The starting design was a nanobody, modelled with all three of its CDR loops against a largely helical, acidic face of its target, a PqqD family protein from Actinomycetota.

The target sequence: MSEREGPGPEPGLNTRVKRLAGIAWRIVDEEAVLVNVKQDEVIHLDPVGSFIWSKMDGQAPMQEIADAVVEEFEVDLETALEDALVFARRLLEQGAAEVVELE

The starting nanobody: QVQLVESGGGLVQAGGSLRLSCAASGSKKPLYGMGWYRQAPGKQRELVAAIRSVDIINYADSVKGRFTLSRDNAKNTVYLQMNSLKPEDTAVYYCNVRGRSSYWGQGTQVTVSS

Folding the sequences together gives this model.
């Protein structure tokens, strides 16, 4: 039985994402600013994106981060899950974060 | 609980502009998604523009490039800048907040004449 090559790192509910060390960042008025020095890019995050970003420490799966979003914001779980995964994919594509494999 | 106050509607000639505002109050938690829907007589209510977390903004195809949605989080207020208005944009525009429940404003009339 041949192994099938997967597409790229598409984040799912069990995916763990870690902020890359090369990204300088600061939160001002609950909105984060990320600086990718290698690509000379600045990324601005709204309060929800900043909250999710702050939780991306390589330990919590995306499901847990979405649960935390529901606890903090006026939103339903289905929406929080969808948006957290979209956000994670954007950060991966922008080179601001990476997927972490357990063990 | 969440109360929405819409403003900025009115009568305008084709090619003109209007800016709608919707201020939300009464939520215990920070609001997540806000947006605008519209309903013309005899038609179903349709999405115009909505903003969700992480700057996910969805526009109806018919308004892309002409309407701009923005949000002031400190004021819990969303704005719809409507440029290059057409008679087919005539409708009642409703503010919407999506939380654990959907909350709707009373609507503001936008009328675009030739």
């Amino acid at each position: 039985m041949s192994e099938r090559e997967g597409p790229g790192p598409e984040p799912g509910l069990n995916t763990r994402v870690k902020r890359l060390a090369g990204i300088a960042w600061r939160i001002v008025d609950e909105e984060a600013v990320l600086v990718n020095v290698k690509q000379d890019e600045v990324i601005h995050l709204d309060p929800v994106g900043s909250f999710i970003w702050s939780k991306m420490d390589g330990q919590a799966p995306m499901q847990e981060i979405a649960d935390a979003v529901v606890e903090e914001f006026e939103v339903d779980l289905e929406t929080a899950l969808e948006d957290a995964l979209v956000f994670a994919r954007r950060l991966l594509e922008q080179g601001a974060a990476e997927v972490v494999e357990l063990e | 609980q969440v109360q929405l106050v819409e403003s900025g509607g009115g009568l305008v000639q084709a090619g003109g502009s209007l800016r709608l505002s919707c201020a939300a109050s009464g939520s215990k938690k920070p609001l997540y998604g806000m947006g605008w829907y519209r309903q013309a007589p005899g038609k179903q209510r349709e999405l115009v523009a909505a903003i969700r977390s992480v700057d996910i903004i969805n526009y109806a195809d018919s308004v892309k490039g002409r309407f701009t949605l923005s949000r002031d989080n400190a004021k819990n207020t969303v704005y719809l800048q409507m440029n290059s208005l057409k008679p087919e944009d005539t409708a009642v525009y409703y503010c919407n907040v999506r939380g654990r429940s959907s909350y709707w404003g009373q609507g503001t009339q936008v009328t675009v004449s030739s």

Residues are numbered sequentially along each chain, not by an antibody scheme. All structures and effects here were computed, by comparing predicted interfaces, and none was measured.

In CDR1, the binder's Lys29, Pro30 and Leu31 lay along the target's Glu71 to Glu74, while its Tyr32 rested on Val48, Val75 and Thr79 and hydrogen-bonded to Asp83. In CDR2, Arg52 formed salt bridges with the target's Glu82 and Asp83, and Val54 leaned on Phe87, its backbone hydrogen-bonded to Asp46 and Arg90. From CDR3, Arg100 paired with the target's Glu74. Each step was compared with the parent sequence, the best design up to that point.

The first step, Y32S/V54K/Y103N, scored far below the parent sequence. The variant could not be placed with confidence. Serine is too short to cover the patch under the binder's Tyr32, and Lys54 would bring positive charge near the target's Phe87 and Arg90. Either could have been costly, whereas the binder's Tyr103 had only grazed the target.

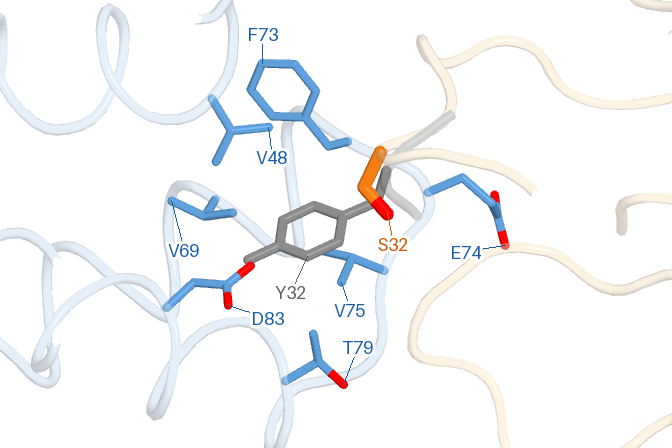
Y32S, with the old side chain in gray, the new one in orange and target residues, including Val48, Val75 and Asp83, in blue. Only one of the repeated predictions is pictured each time, with dashes for its possible hydrogen bonds; some don't hold up in repeat predictions, and the text doesn't count them.

With P30I/G99R, predicted affinity was lower. No dependable pose emerged. The binder's Pro30 had rested on the target's Phe73 and made a backbone hydrogen bond with Glu74, while Gly99 had skimmed Glu74 to Asp76. Both proline and glycine shape loops, so replacing them may have unsettled the fit.

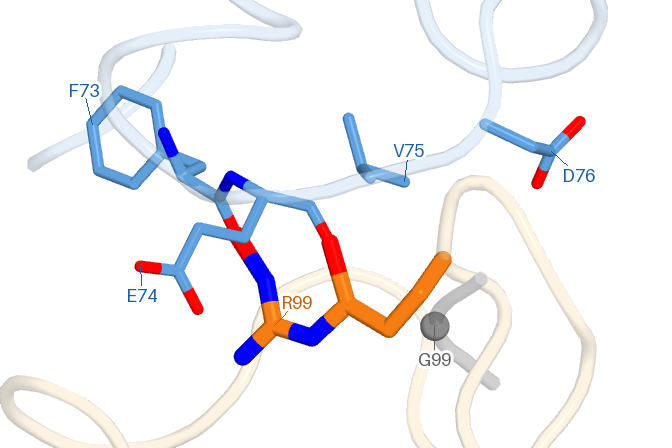
G99R beside the target's Phe73, Glu74, Val75 and Asp76.

P30A/R100H left predicted binding about the same. The binder's Ala30 kept proline's contacts and added a backbone hydrogen bond to the target's Glu72. His100 lay against the target's Val75 and Asp76, giving up arginine's salt bridge to Glu74, while the binder's Arg98 found Asp83. Gains and losses may have cancelled, and the parent sequence stayed.

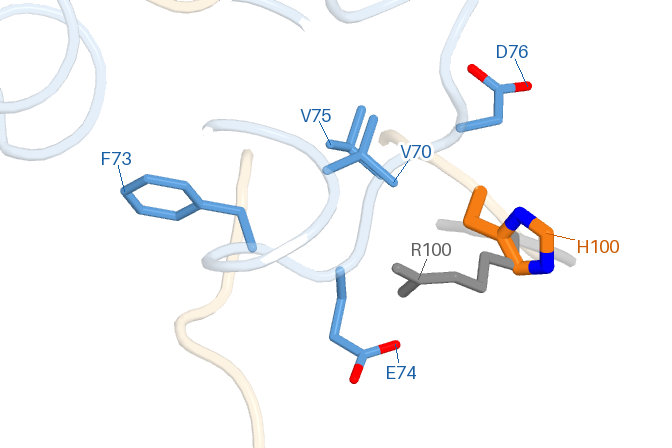
R100H with the target's Val70 and Phe73 to Asp76.

P30H/Y32G also scored level with the parent sequence. The binder's Gly32 lost the ring's contacts but made a backbone hydrogen bond with the target's Glu74. His30 settled against the target's Pro47 and Phe73 and hydrogen-bonded to its Glu30. These new contacts may have compensated for the tyrosine, but the pair was not kept.

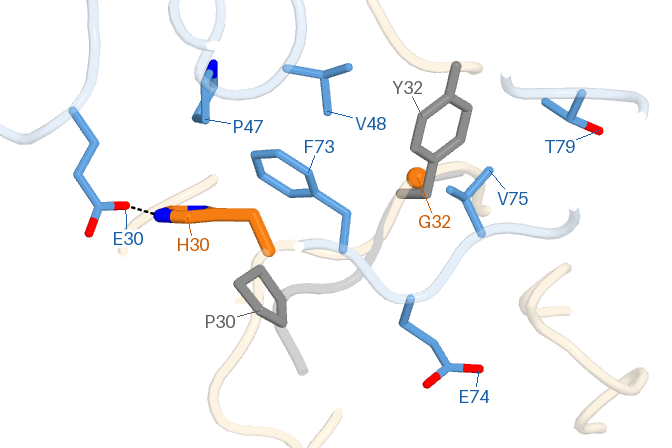
Y32G and P30H near the target's Glu30, Pro47, Val48, Phe73 and Glu74.

K29R/P30N/I56V was expected to be a weaker binder. Its placement was uncertain. The binder's Lys29 had run along the target's Glu71 to Glu74, and Ile56 had been marginal. Polar Asn30 may have suited the target's Phe73 less well than proline, but the three mutations could not be separated.

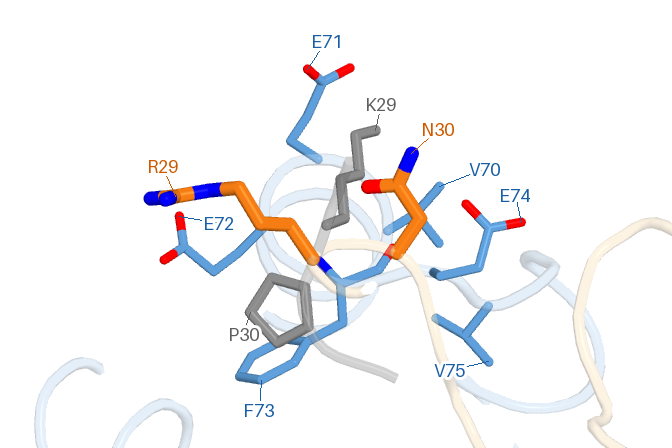
K29R and P30N, laid onto the earlier design's pose, along the target's Val70 to Val75.

G99R alone was predicted to impair binding. An arginine near the target's Glu74 and Asp76 sounds attractive, yet the model found no convincing pose. In this parent sequence, CDR3 may have been unable to accommodate the long side chain.

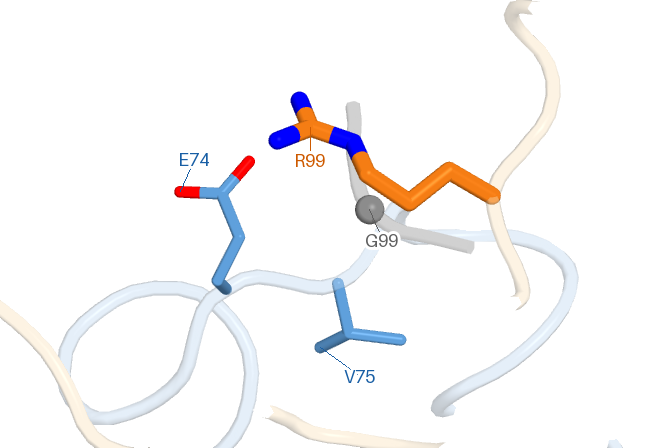
G99R, laid onto the earlier design's pose, next to the target's Glu74 and Val75.

P30I/G33E/G99R scored above the parent sequence and replaced it. The binder's Ile30 lost proline's backbone hydrogen bond but spread its nonpolar side chain over the target's Pro47 and Phe73, and Arg99 formed a salt bridge with Glu74. Only G33E distinguished this variant from the second step, so it made the difference in this combination. Since the binder's Glu33 had no lasting contact with the target, its effect was presumably indirect, perhaps on loop shape.

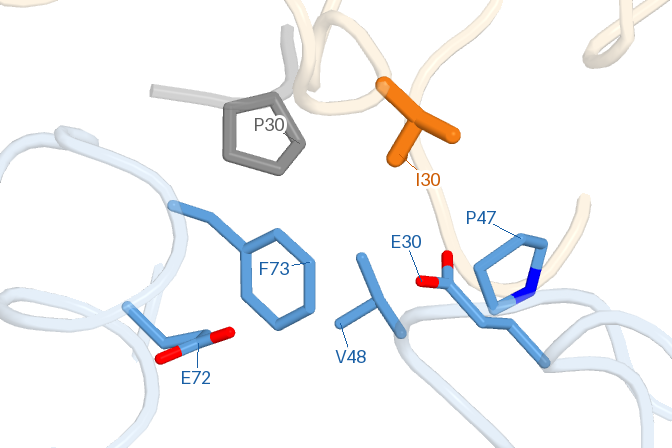
P30I among the target's Glu30, Pro47, Val48, Glu72 and Phe73.

Next came R52K, and predicted affinity was much lower. The pose became unreliable although the charge was unchanged. The binder's Arg52 had bridged the target's Glu82 and Asp83, which suggested that this site needed arginine's reach and its broad, flat array of hydrogen-bond donors.

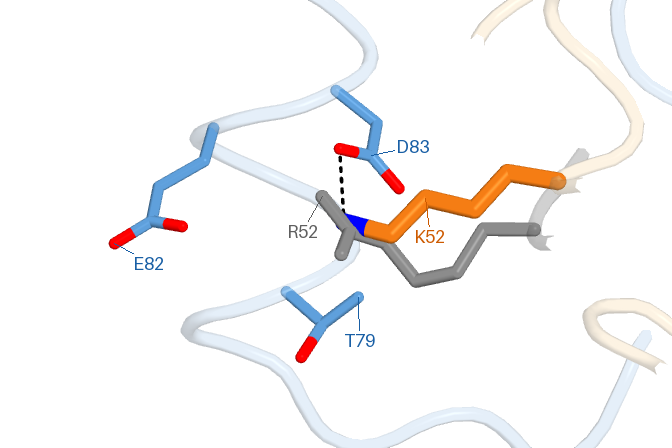
R52K facing the target's Thr79, Glu82 and Asp83.

K29R/Y32L/R52T was expected to be a far weaker binder. No clear pose was found. The binder's Thr52 could not make arginine's salt bridges, and Leu32 had no hydroxyl for the target's Asp83. Losing Arg52 might have sufficed, so little could be concluded about the other mutations.

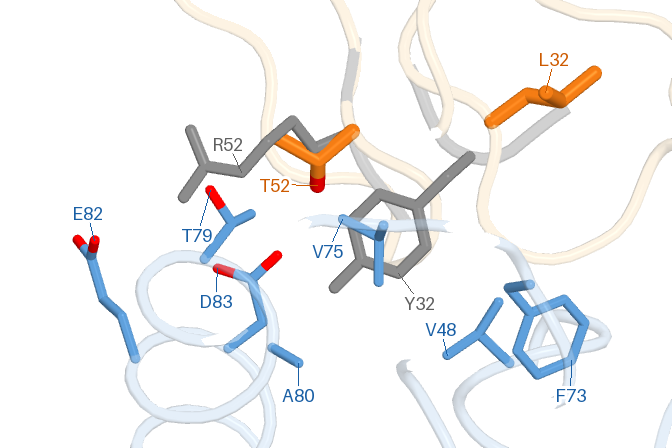
Y32L and R52T, laid onto the earlier design's pose, near the target's Val48, Phe73, Glu82 and Asp83.

K29Y/I30R scored below the parent sequence. Its position on the target was unresolved. The binder's Lys29 had hydrogen-bonded to the backbone of the target's Glu72, and Ile30 had covered Pro47 and Phe73. The pair removed a positive charge from an acidic stretch and put one on a nonpolar patch, both plausible costs.

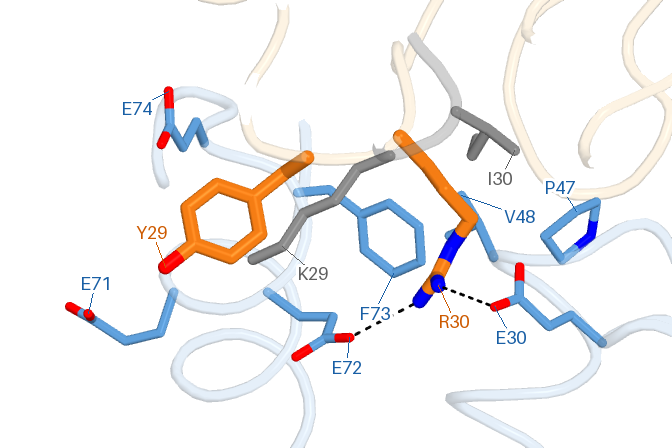
I30R and K29Y near the target's Pro47 and Glu71 to Glu74.

K29N/I56H was predicted to impair binding severely. The model could not settle on a pose. Asparagine lacks the reach and charge of the binder's Lys29, and histidine may have fitted poorly where Ile56 now rested on the target's Asp83 and Val86.

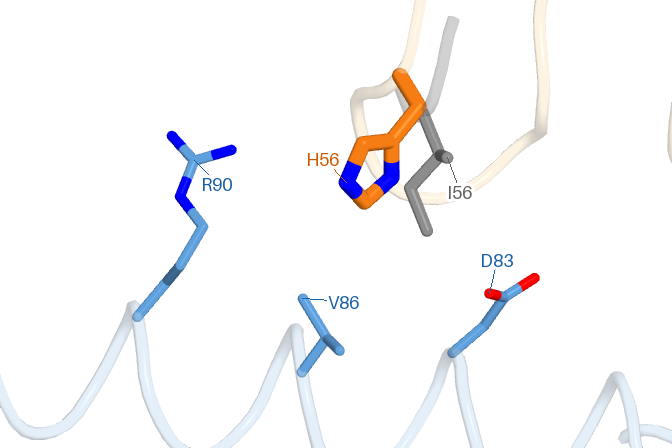
I56H by the target's Asp83, Val86 and Arg90.

With S53G, predicted affinity was much higher, and the variant became the parent sequence. The binder's Ser53 had pressed on the target's Val48, which glycine hardly brushed. Instead, the binder's Val54 now reached Val48, Arg52 shifted from the target's Thr79 to lie against Asp83, and Lys29 paired with Glu74. Removing a side chain apparently gave CDR2 the room or flexibility to seat its neighbours better.

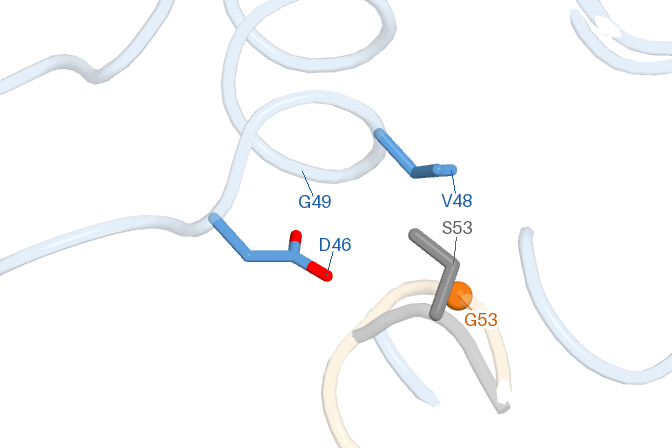
S53G opposite the target's Asp46, Val48 and Gly49.

I30P/I56P/R100K scored far below the parent sequence. The binder's Pro30 regained its backbone hydrogen bond with the target's Glu74 but left Pro47. Pro56 withdrew from the target's Asp83 and Val86, and Lys100 made no stable contact where arginine had been marginal. The binder's Arg52 also lost its bridge to Glu82, and Lys29 its bridge to Glu74. Proline may have distorted CDR2, though no mutation was tested alone.

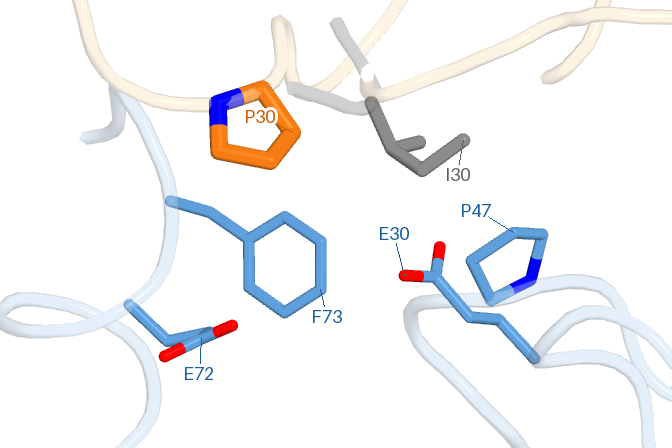
I30P with the target's Glu30, Pro47, Glu72 and Phe73.

Y32R/D55S was expected to be a much weaker binder. It gave no trustworthy pose. Ser55 removed the binder's negative charge beside the target's Asp46, seemingly a relief, but Arg32 put a charge where tyrosine had covered the target's Val48, Phe73 and Val75. That mismatch was the likelier cause, though unproven.

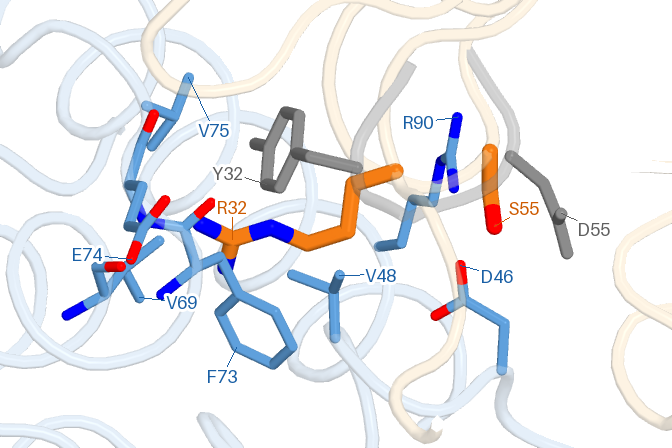
Y32R and D55S, laid onto the earlier design's pose, near the target's Asp46, Val48, Phe73 and Val75.

L31F/I57T was predicted to improve binding and was carried forward. Neither binder position touched the target consistently, before or after, so the contacts did not explain the gain.

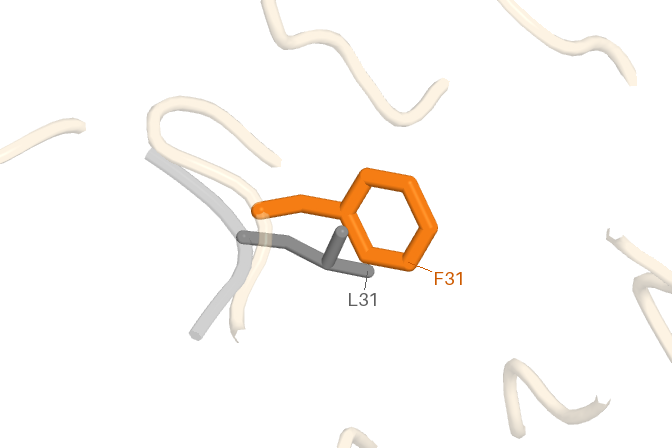
L31F, with no target residue close enough to be drawn.

For V54Y/D55N, predicted affinity was lower. The binder's Tyr54 reached further than valine, adding the target's Gly49, Ile52 and Ala84, and Asn55 removed the like charge next to Asp46. However, position 54 lost its backbone hydrogen bond to the target's Arg90, the binder's Arg52 lost Glu82, and Ile56 lost Val86. The large ring may have levered CDR2 out of place.

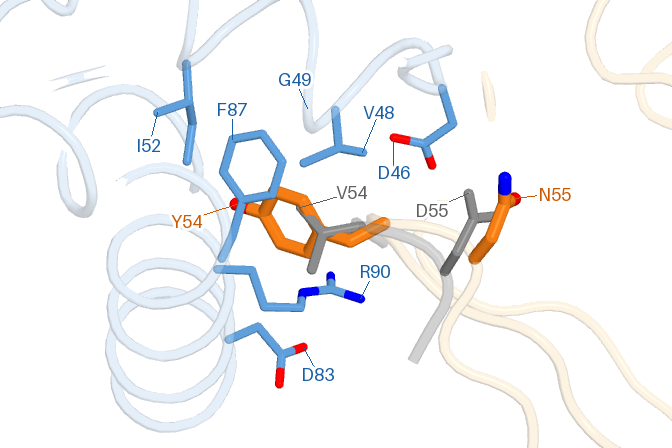
V54Y and D55N among the target's Asp46, Val48, Ile52, Asp83, Phe87 and Arg90.

Y32F/R99V scored far below the parent sequence. The pose was again in doubt. The binder's Phe32 kept the ring but lacked the hydroxyl that bonded to the target's Asp83, and Val99 could not form a salt bridge with Glu74. Either loss, or both, could have been responsible.

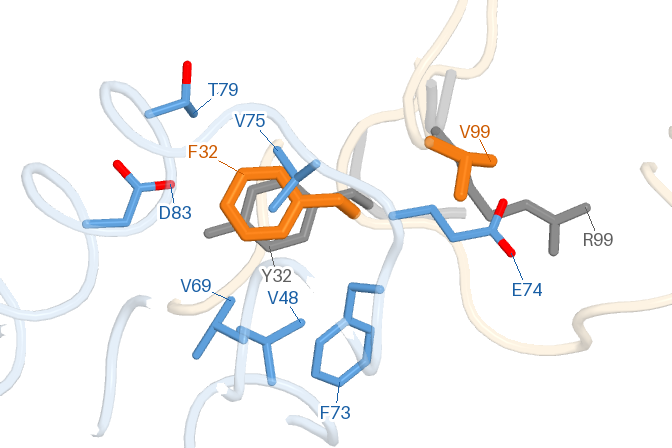
Y32F and R99V near the target's Val48, Phe73, Glu74, Val75 and Asp83.

K28D made no clear difference to predicted affinity and was not kept. Neither side chain held a contact with the target, which probably explained why the binder tolerated a charge reversal here.

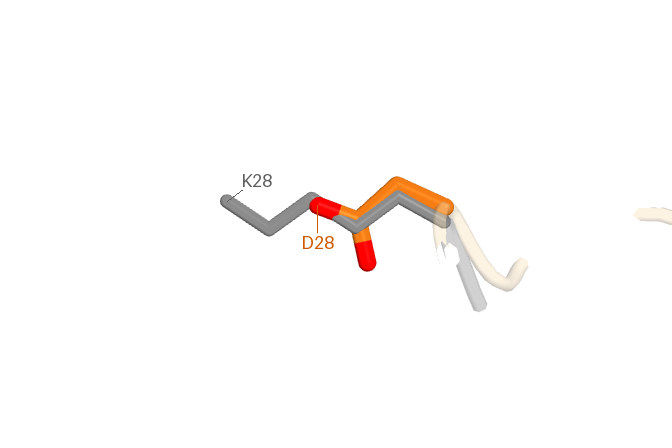
K28D, with no target residue near enough to be shown.

R100Q scored about level with the parent sequence, which was retained. The binder's Arg100 had held the target's Glu74 only through a backbone hydrogen bond, and glutamine merely grazed that residue. With Arg99 supplying the salt bridge, a charge at position 100 seemed dispensable.

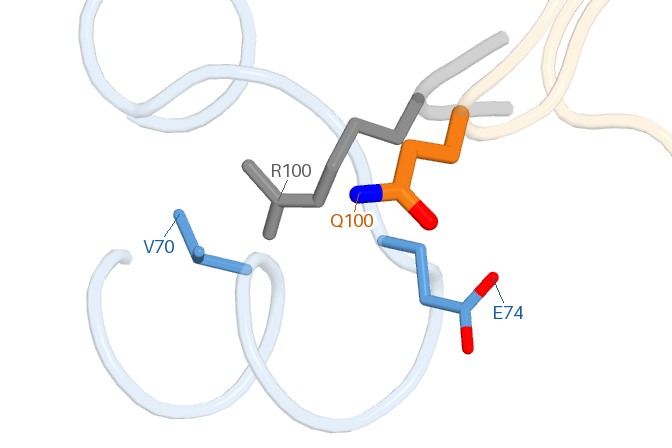
R100Q near the target's Val70 and Glu74.

The best design overall carried P30I/L31F/G33E/S53G/I57T/G99R. It had a confidently modelled interface and was expected to be a far stronger binder than the starting nanobody.

Its sequence: QVQLVESGGGLVQAGGSLRLSCAASGSKKIFYEMGWYRQAPGKQRELVAAIRGVDITNYADSVKGRFTLSRDNAKNTVYLQMNSLKPEDTAVYYCNVRRRSSYWGQGTQVTVSS

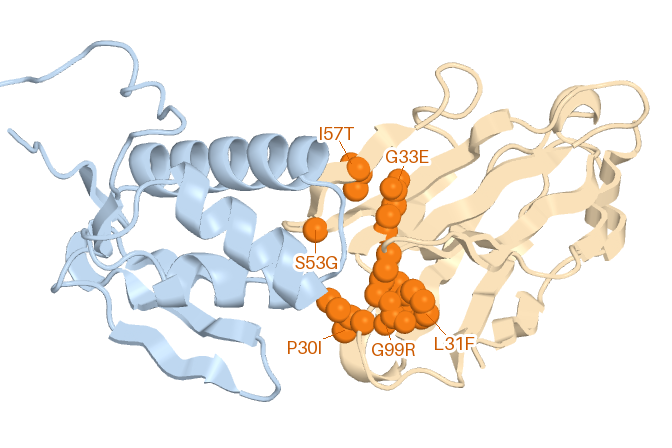
The whole final complex, with the target in pale blue, the binder in pale orange and the side chains that differ from the start as orange spheres.

Taken together, the predictions favored a binder that covered the target's nonpolar patches and met the surrounding acids with well-placed partners. In CDR1, that meant isoleucine at 30 over the target's Pro47 and Phe73, and tyrosine at 32, its ring on Val48, Phe73 and Val75 and its hydroxyl on Asp83. In CDR2, it meant arginine at 52 for the target's Glu82 and Asp83, glycine at 53, a compact valine at 54 against Val48 and Phe87, and isoleucine at 56 against Val86. In CDR3, arginine at 99 paired with the target's Glu74, but was favored only once Ile30 and Glu33 accompanied it. The binder's Phe31 and Thr57 helped as a pair, for reasons unknown. From the framework, Arg71 paired with the target's Asp46 and Asn73 bonded to its Glu31, though neither was varied.

The predictions argued against replacing the binder's Arg52, even with lysine. Less certainly, because these mutations came in groups, they disfavored charges on the nonpolar patches, a bulky ring at 54, proline or histidine at 56, and the loss of Lys29. Binder positions 28 and 100 appeared to leave the most freedom.